The target is a TlpA family protein disulfide reductase from a Deltaproteobacteria bacterium.

Target sequence: MIRAALVVGLVALSSHAALAECEKDGLNVGSRLPDLKGAVDANKKPFSLKSIKSGWTFVTVGAEWCVPCKKELPAWDKIAASGEFKGKVTFVAVNINHDIEDGKRFNAKLKLKSMNLVYMDEDKAGSLALTMPSTFVADPRGIVRFAHCGFEKQDVDGEVKKMKAELLKLTK

Starting minibinder sequence: SSEERARRRLPSGPTLEELARIAVALQDPYDPLRVVRAIVREFRLDSEDVRVFERALAEEVDR

In silico complex, binder last:
């Protein structure tokens, strides 16, 4: 009881500091986008970002218990399905649930159909998951040109719209 | 079972279900990962506990 109350107090203080900006020591613009260590698709077949032969790479990281991911992922799936970025951007949605079946169930509930759905261990995500949601866009040479981590506001639709506008500018 | 494990008390006192309710009540809805990591670390959850905790957490988020 005493230990649980102490942890709750410490955890609450920490969570108030978590904001939308990516960590300065994390994966930033100008960094090489790391590969997804140990990542697999829904059939447990290995997936590597190196399989993306040309174009831009869009990576977003989420989990079943991530409230903003529930709104953000369907919005990106709709954008991916629209054809606006066909041949220009490969969309990859990384799930970090510790049980792949939970991640697969989450993606199925959201009816995600138009992005590459991959699964990796949270403890292998490294700089990709210092916060969540986290989104990174890399150019054809694999260099991050856009990074967005968490949200400062409860406006997922508005934030996705801003990020899409940036993606359009980058991929012209 | 997962449900049975979620209701067992940890040596530190709480159940995984209770920790999930606390995590949802206290998490920043726009960066939930920090709270989840703190709980896993502080209560020394093993890999099976973490999987059960994540399921309980997802259920609380869906309420």
């Amino acid at each position: 009881m005493i230990r649980a109350a102490l942890v709750v107090g410490l955890v609450a203080l920490s969570s108030h500091a978590a904001l939308a900006e990516c960590e300065k020591d994390g994966l930033n613009v100008g960094s090489r986008l790391p590969d997804l260590k140990g990542a697999v698709d829904a059939n447990k077949k290995p997936f590597s970002l190196k399989s993306i032969k040309s174009g831009w790479t869009f990576v977003t990281v989420g989990a079943e218990w991530c409230v903003p991911c529930k709104k953000e992922l369907p919005a990106w799936d709709k954008i991916a399905a629209s054809g606006e970025f066909k041949g220009k951007v490969t969309f990859v949605a990384v799930n970090i649930n510790h049980d792949i079946e939970d991640g697969k169930r989450f993606n199925a509930k959201l009816k995600l159909k138009s992005m590459n759905l991959v699964y990796m261990d949270e403890d292998k995500a490294g700089s990709l998951a210092l916060t969540m949601p986290s989104t990174f866009v890399a150019d054809p040479r694999g260099i991050v040109r856009f990074a967005h981590c968490g949200f400062e506001k409860q406006d997922v639709d508005g934030e996705v719209k801003k990020m899409k506008a940036e993606l359009l500018k980058l991929t012209k | 079972s997962s449900e049975e494990r979620a209701r067992r008390r940890l040596p530190s006192g709480p159940t995984l279900e209770e920790l999930a309710r606390i995590a949802v009540a206290l998490q920043d809805p726009y960066d939930p990962l920090r709270v989840v990591r703190a709980i896993v670390r502080e209560f020394r959850l093993d890999s099976e506990d973490v999987r059960v905790f994540e399921r309980a957490l997802a259920e609380e988020v869906d309420r």

Every structure and change in binding described here is computed rather than measured.

What does R51→K do on the binder's fourth helix, where arginine rests against the target's H98 and D99? The candidate is predicted to bind more tightly and becomes the template, the design on which further swaps are made. Lysine keeps the same partners and charge, so the contacts do not explain the gain.

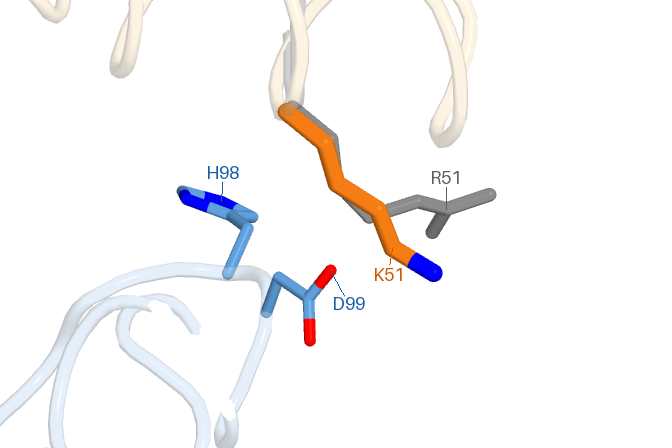
R51→K beside target H98 and D99, with the old side chain in gray, the new one in orange and target residues in blue. Here and below, any dashes link polar atoms that lie close in one sampled model; the discussion ignores those that don't recur across predictions.

How does L57→W fare, replacing a leucine on the same helix that touches target W65? Predicted binding is weaker, and leucine stays. Tryptophan still meets W65, but binder D31 loses its hydrogen bond to the backbone of target M132. The bulky double ring may nudge the binder out of position.

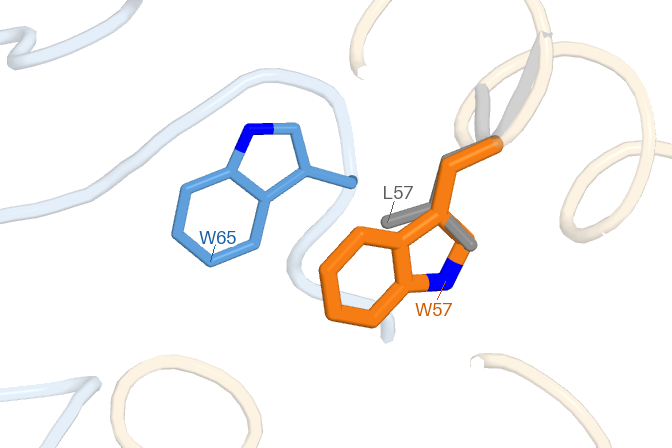
L57→W beside target W65.

What about V50→Y/A58→H, where valine touches target H98 and alanine touches target E64? Predicted affinity is far lower, and no reliable binding arrangement emerges. Both swaps enlarge small interface residues, so crowding is plausible, but neither can be blamed alone.

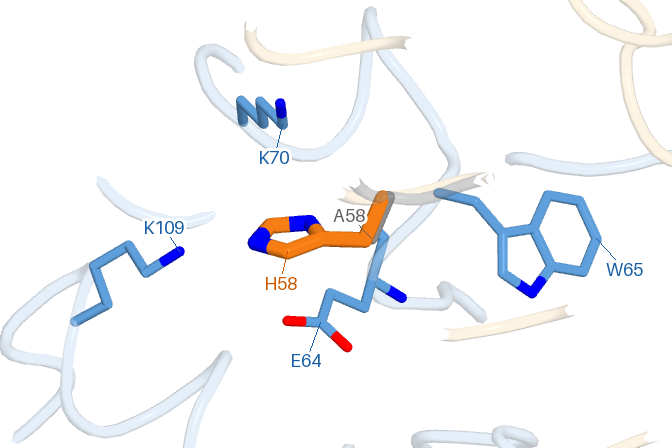
A58→H laid onto the template's pose, near target E64, W65, K70 and K109.

And if that alanine beside target E64 changes alone, as A58→P? This is predicted to destabilize the complex greatly, leaving the binder's placement uncertain. Proline cannot donate a backbone hydrogen bond and probably distorts the fourth helix.

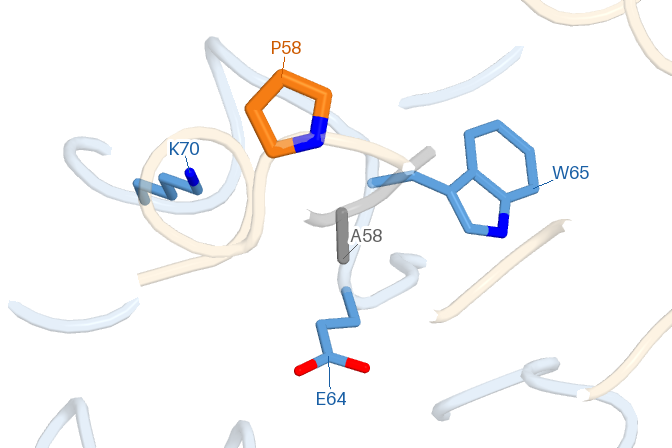
A58→P laid onto the template's pose, near target E64, W65 and K70.

What follows from R37→W in the third helix, where arginine forms a salt bridge with target E122 and a hydrogen bond to the backbone of target A129? The swap is computed to be highly unfavorable. Tryptophan lies against target H98 and E122 but makes neither polar link, and binder L33 loses touch with A129. Bulk seems a poor substitute for charge pairing here.

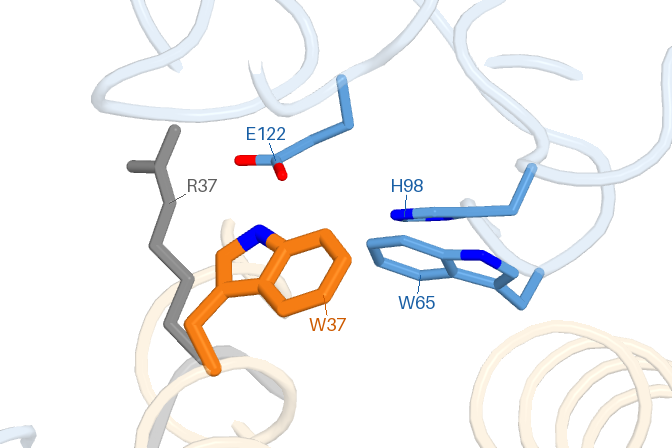
R37→W among target W65, H98 and E122.

How does L33→Q/L57→E turn out, given that both leucines touch target W65 and L33 also meets target A129, T131 and M132? Predicted binding is much weaker, with no dependable structure to inspect. Polar groups probably suit this largely nonpolar patch poorly, though the effects of the swaps cannot be separated.

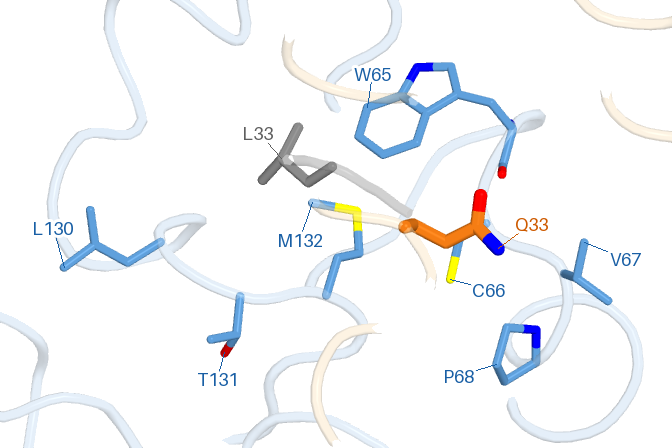
L33→Q with target residues including W65, T131 and M132.

Does D62→E, which lengthens an acid paired with target K70 near the binder's end, make a difference? Predicted affinity is about the same, and the template keeps aspartate. Glutamate forms the same salt bridge, suggesting that either length can deliver the charge.

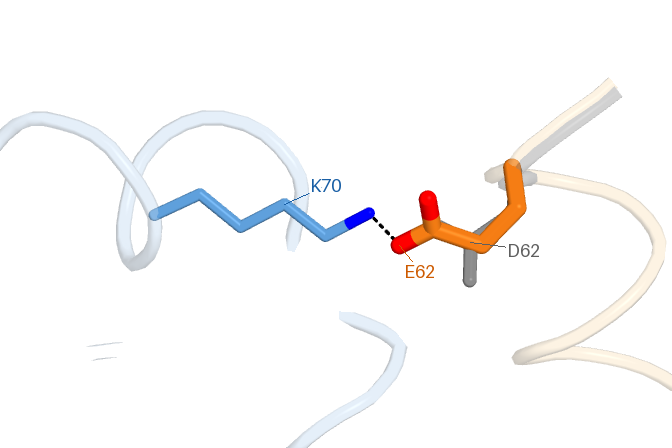
D62→E beside target K70.

What happens with K51→R/A58→P, which restores arginine beside target H98 and D99 and replaces the alanine against target E64? The candidate is predicted to bind far more weakly and cannot be placed with confidence. A58→P did much the same alone, so the proline is enough to account for the result.

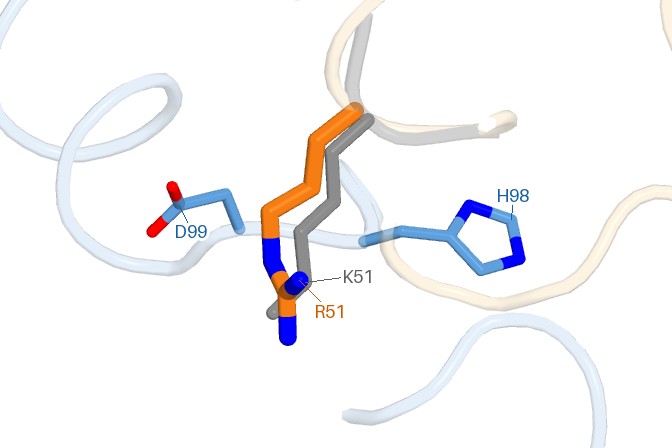
K51→R laid onto the template's pose, near target H98 and D99.

What comes of E54→N, at a fourth-helix glutamate that touches target N97 and hydrogen bonds to target W65 and H98, including the H98 backbone? It is predicted to destabilize the complex severely, and the new contacts are uncertain. Shorter and uncharged, asparagine probably cannot sustain that network.

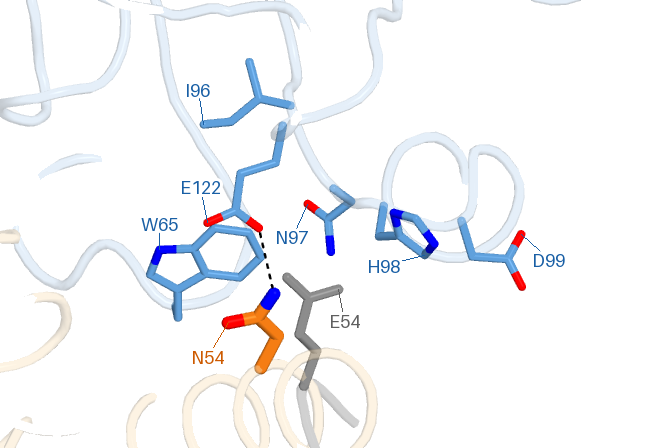
E54→N with target residues including W65, N97 and H98.

How about L33→M, for the third-helix leucine nestled among target W65, A129, T131 and M132? Predicted binding is essentially unchanged, so leucine stays. Methionine gives up A129, keeps the other partners and reaches target I96 and E122. The pocket appears to accept another nonpolar side chain of similar size.

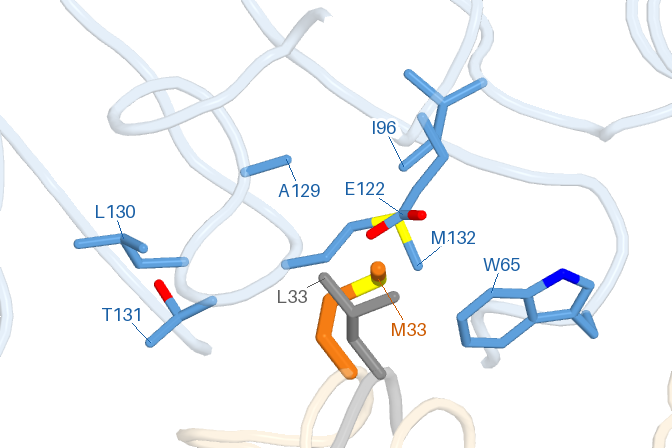
L33→M with target residues including W65, I96, E122, T131 and M132.

What is the effect of Y30→P, where a loop tyrosine touches target F151, K153 and Q154 and hydrogen bonds to the backbones of F151 and K153? Predicted affinity hardly moves, and the template keeps tyrosine. Proline makes no lasting contact with the target, while binder L33 picks up target I96. The tyrosine's contacts may contribute little, or their loss may be offset.

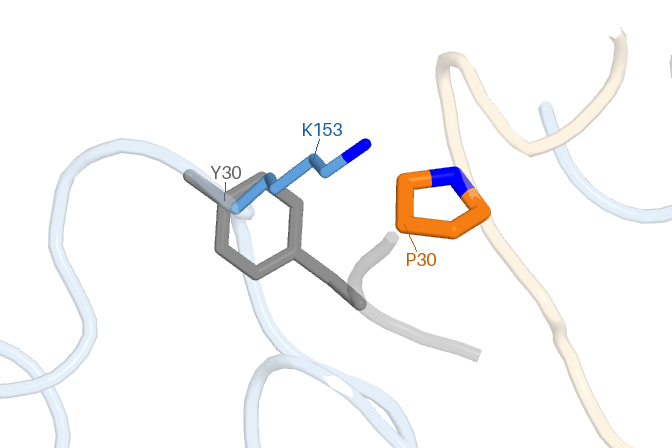
Y30→P near target K153.

Where does R55→S lead, given that this fourth-helix arginine forms salt bridges with target D99 and D102 but sits near the like charge of target R105? The candidate is predicted to bind more weakly. Serine only grazes D102, so pairing with the acids probably outweighs any repulsion from R105.

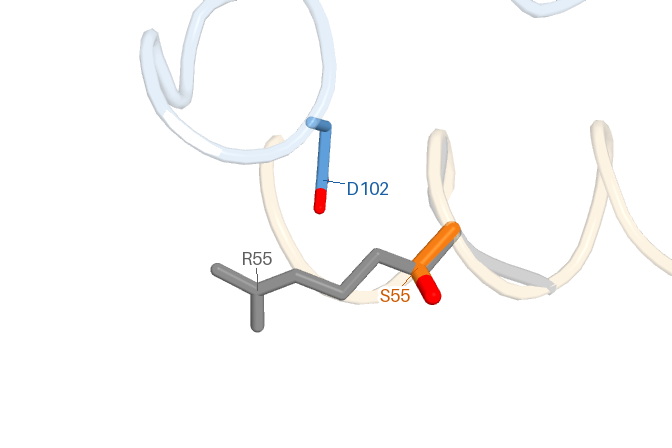
R55→S near target D102.

What if R37→Y replaces the arginine linked to target E122 and the A129 backbone? The swap is computed to be unfavorable. Tyrosine touches E122 and hydrogen bonds to it, but the salt bridge and backbone link are gone. A neutral donor apparently replaces only part of what arginine offers.

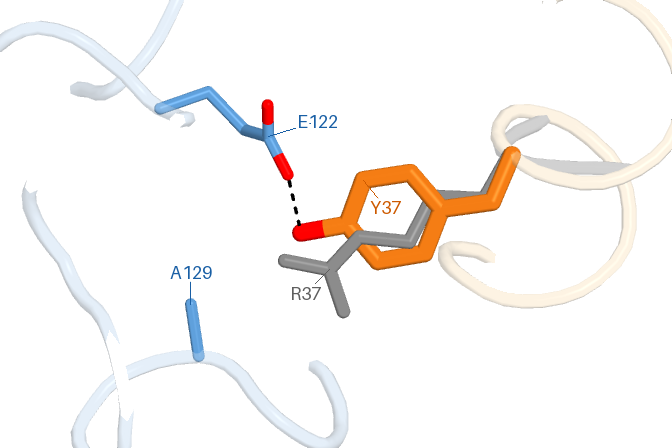
R37→Y beside target E122 and A129.

How does the pocket of target W65, A129, T131 and M132 respond to L33→E? Predicted affinity is much lower, and the binder finds no convincing position. Since methionine is tolerated here, the likely cost is burying a charge in a nonpolar site, with the acidic target E122 nearby.

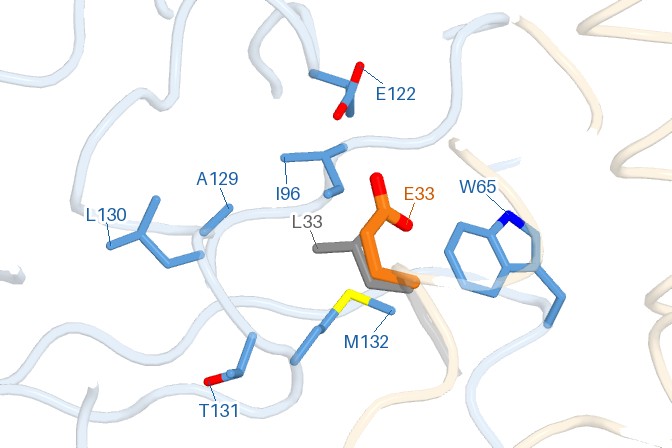
L33→E laid onto the template's pose, with target residues including W65, E122 and M132.

What results from V24→L/L57→F, changing a second-helix valine with no regular target contact and the leucine against target W65? The pair is predicted to stabilize the complex, and both swaps enter the template. Binder L24 still has no regular partner, while F57 lies against W65. Binder L33 trades target T131 for I96, and binder E54 and R55 lose packing against target N97 and D102, respectively. A single aromatic ring may fit W65 better than leucine or tryptophan does, but neither swap is tested alone.

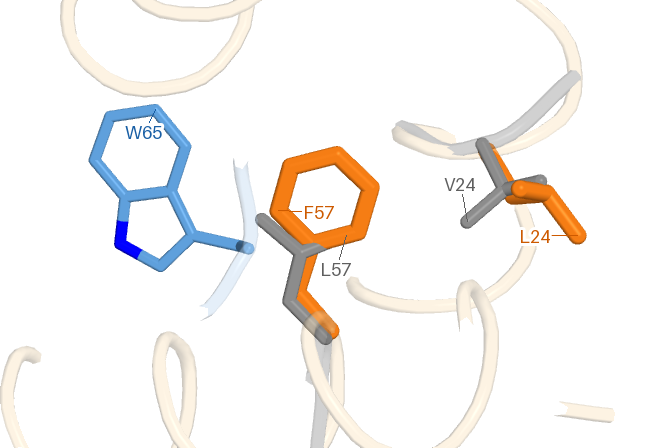
V24→L/L57→F, with target W65.

Does D28→Y matter, at a second-helix aspartate with no consistent partner on the target? Predicted binding is stronger, and this candidate becomes the template. Tyrosine only brushes target V67 and K153, but binder Q27 gains hydrogen bonds to the backbones of target W65 and V67, and binder I22 meets target A4. Meanwhile, binder Y30 leaves target P68 and F151. The benefit may come from this resettling more than from the ring's own contacts.

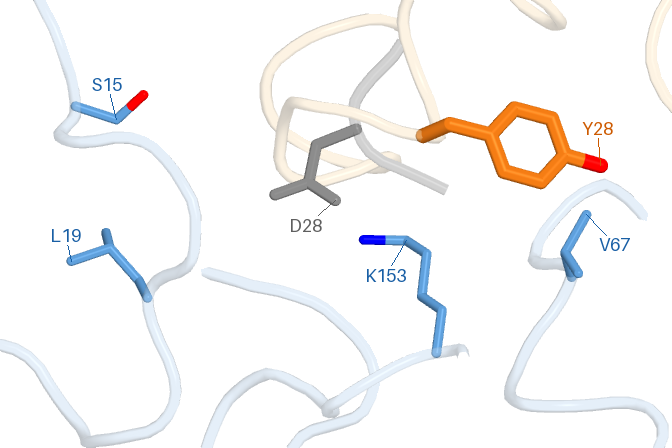
D28→Y with target S15, L19, V67 and K153.

What does E54→Y do to the glutamate's hydrogen bonds with target W65 and H98, and to the complex? The candidate is predicted to bind much more weakly. Tyrosine still touches both residues but hydrogen bonds to target E122 instead, while binder V50 and K51 lose contact with target H98 and D99, respectively. The new bond seems unable to replace the original network.

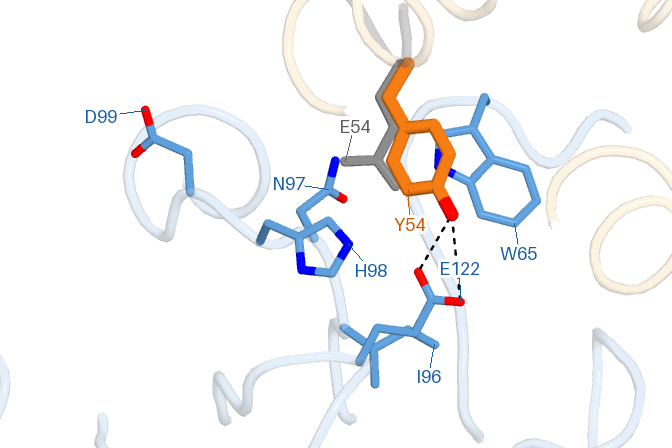
E54→Y with target residues including W65, H98 and E122.

And E54→W/F57→Y, which changes that same glutamate along with the phenylalanine against target W65? The combination is computed to be strongly unfavorable and yields no trustworthy arrangement. Lost glutamate hydrogen bonds and crowding around W65 are plausible causes, but the share due to F57→Y is unknown.

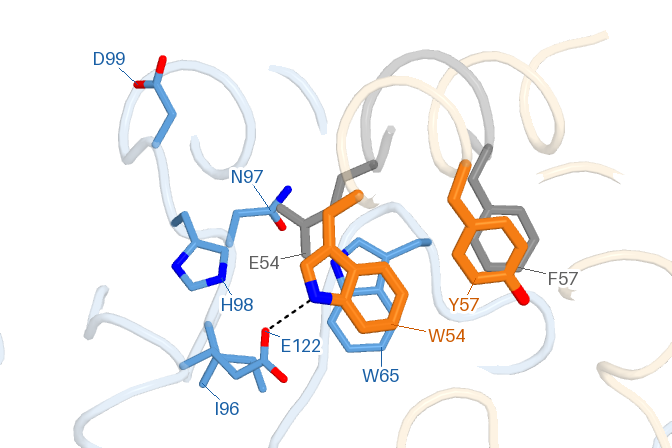
E54→W/F57→Y with target residues including W65, I96 and H98.

How does E54→L fare, putting a nonpolar side chain where glutamate bonds to target W65 and H98? Predicted binding is far weaker, and the binder's position is unresolved. Leucine's side chain cannot hydrogen bond, and together with the other swaps here, this suggests that the site needs glutamate's combination of reach and hydrogen bond acceptors.

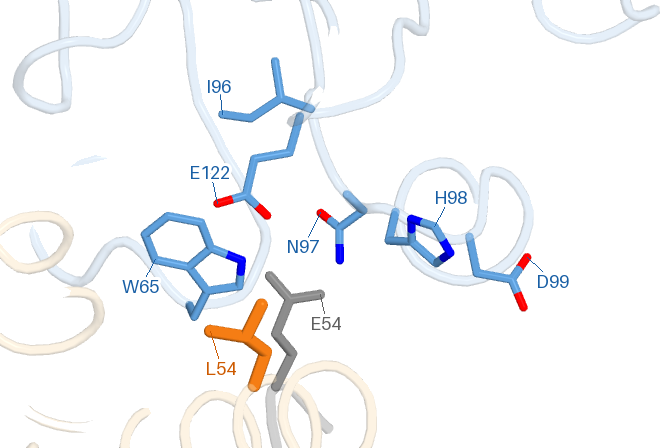
E54→L with target residues including W65, N97 and H98.

The best design overall carries V24→L/D28→Y/R51→K/L57→F. It is predicted to bind far more tightly than the starting design, and its interface is modelled with confidence.

Final sequence: SSEERARRRLPSGPTLEELARIALALQYPYDPLRVVRAIVREFRLDSEDVKVFERAFAEEVDR

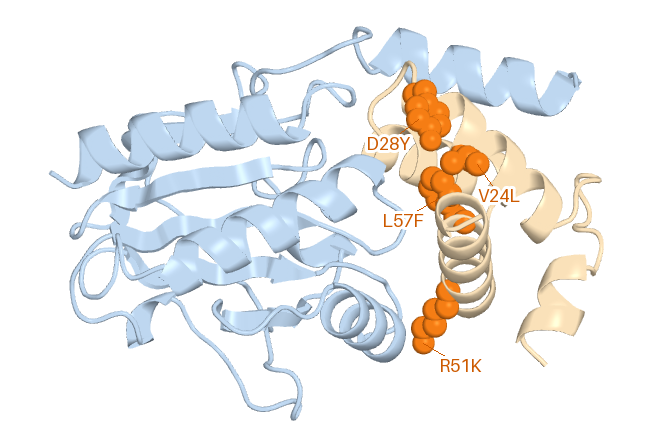
The final complex, with the target in pale blue, the binder in pale orange and the side chains that differ from the start as orange spheres.

What, then, does this target want from a binder? The predictions favor nonpolar packing around target W65, flanked by well-matched polar groups on the binder's third and fourth helices. On the binder, that means leucine or methionine at 33, glutamate at 54 to hydrogen bond with target W65 and H98, arginine at 37 for target E122 and the A129 backbone, and arginine at 55 for target D99 and D102. They also favor lysine at 51, tyrosine at 28, and phenylalanine at 57 together with leucine at 24. Position 62 accepts either acid, and position 30 tolerates proline.

The predictions disfavor replacing binder E54, or placing an acid at 33, aromatic rings at 37, serine at 55, tryptophan at 57 or proline at 58. They also weigh against enlarging 50 and 58 together, or making both 33 and 57 polar.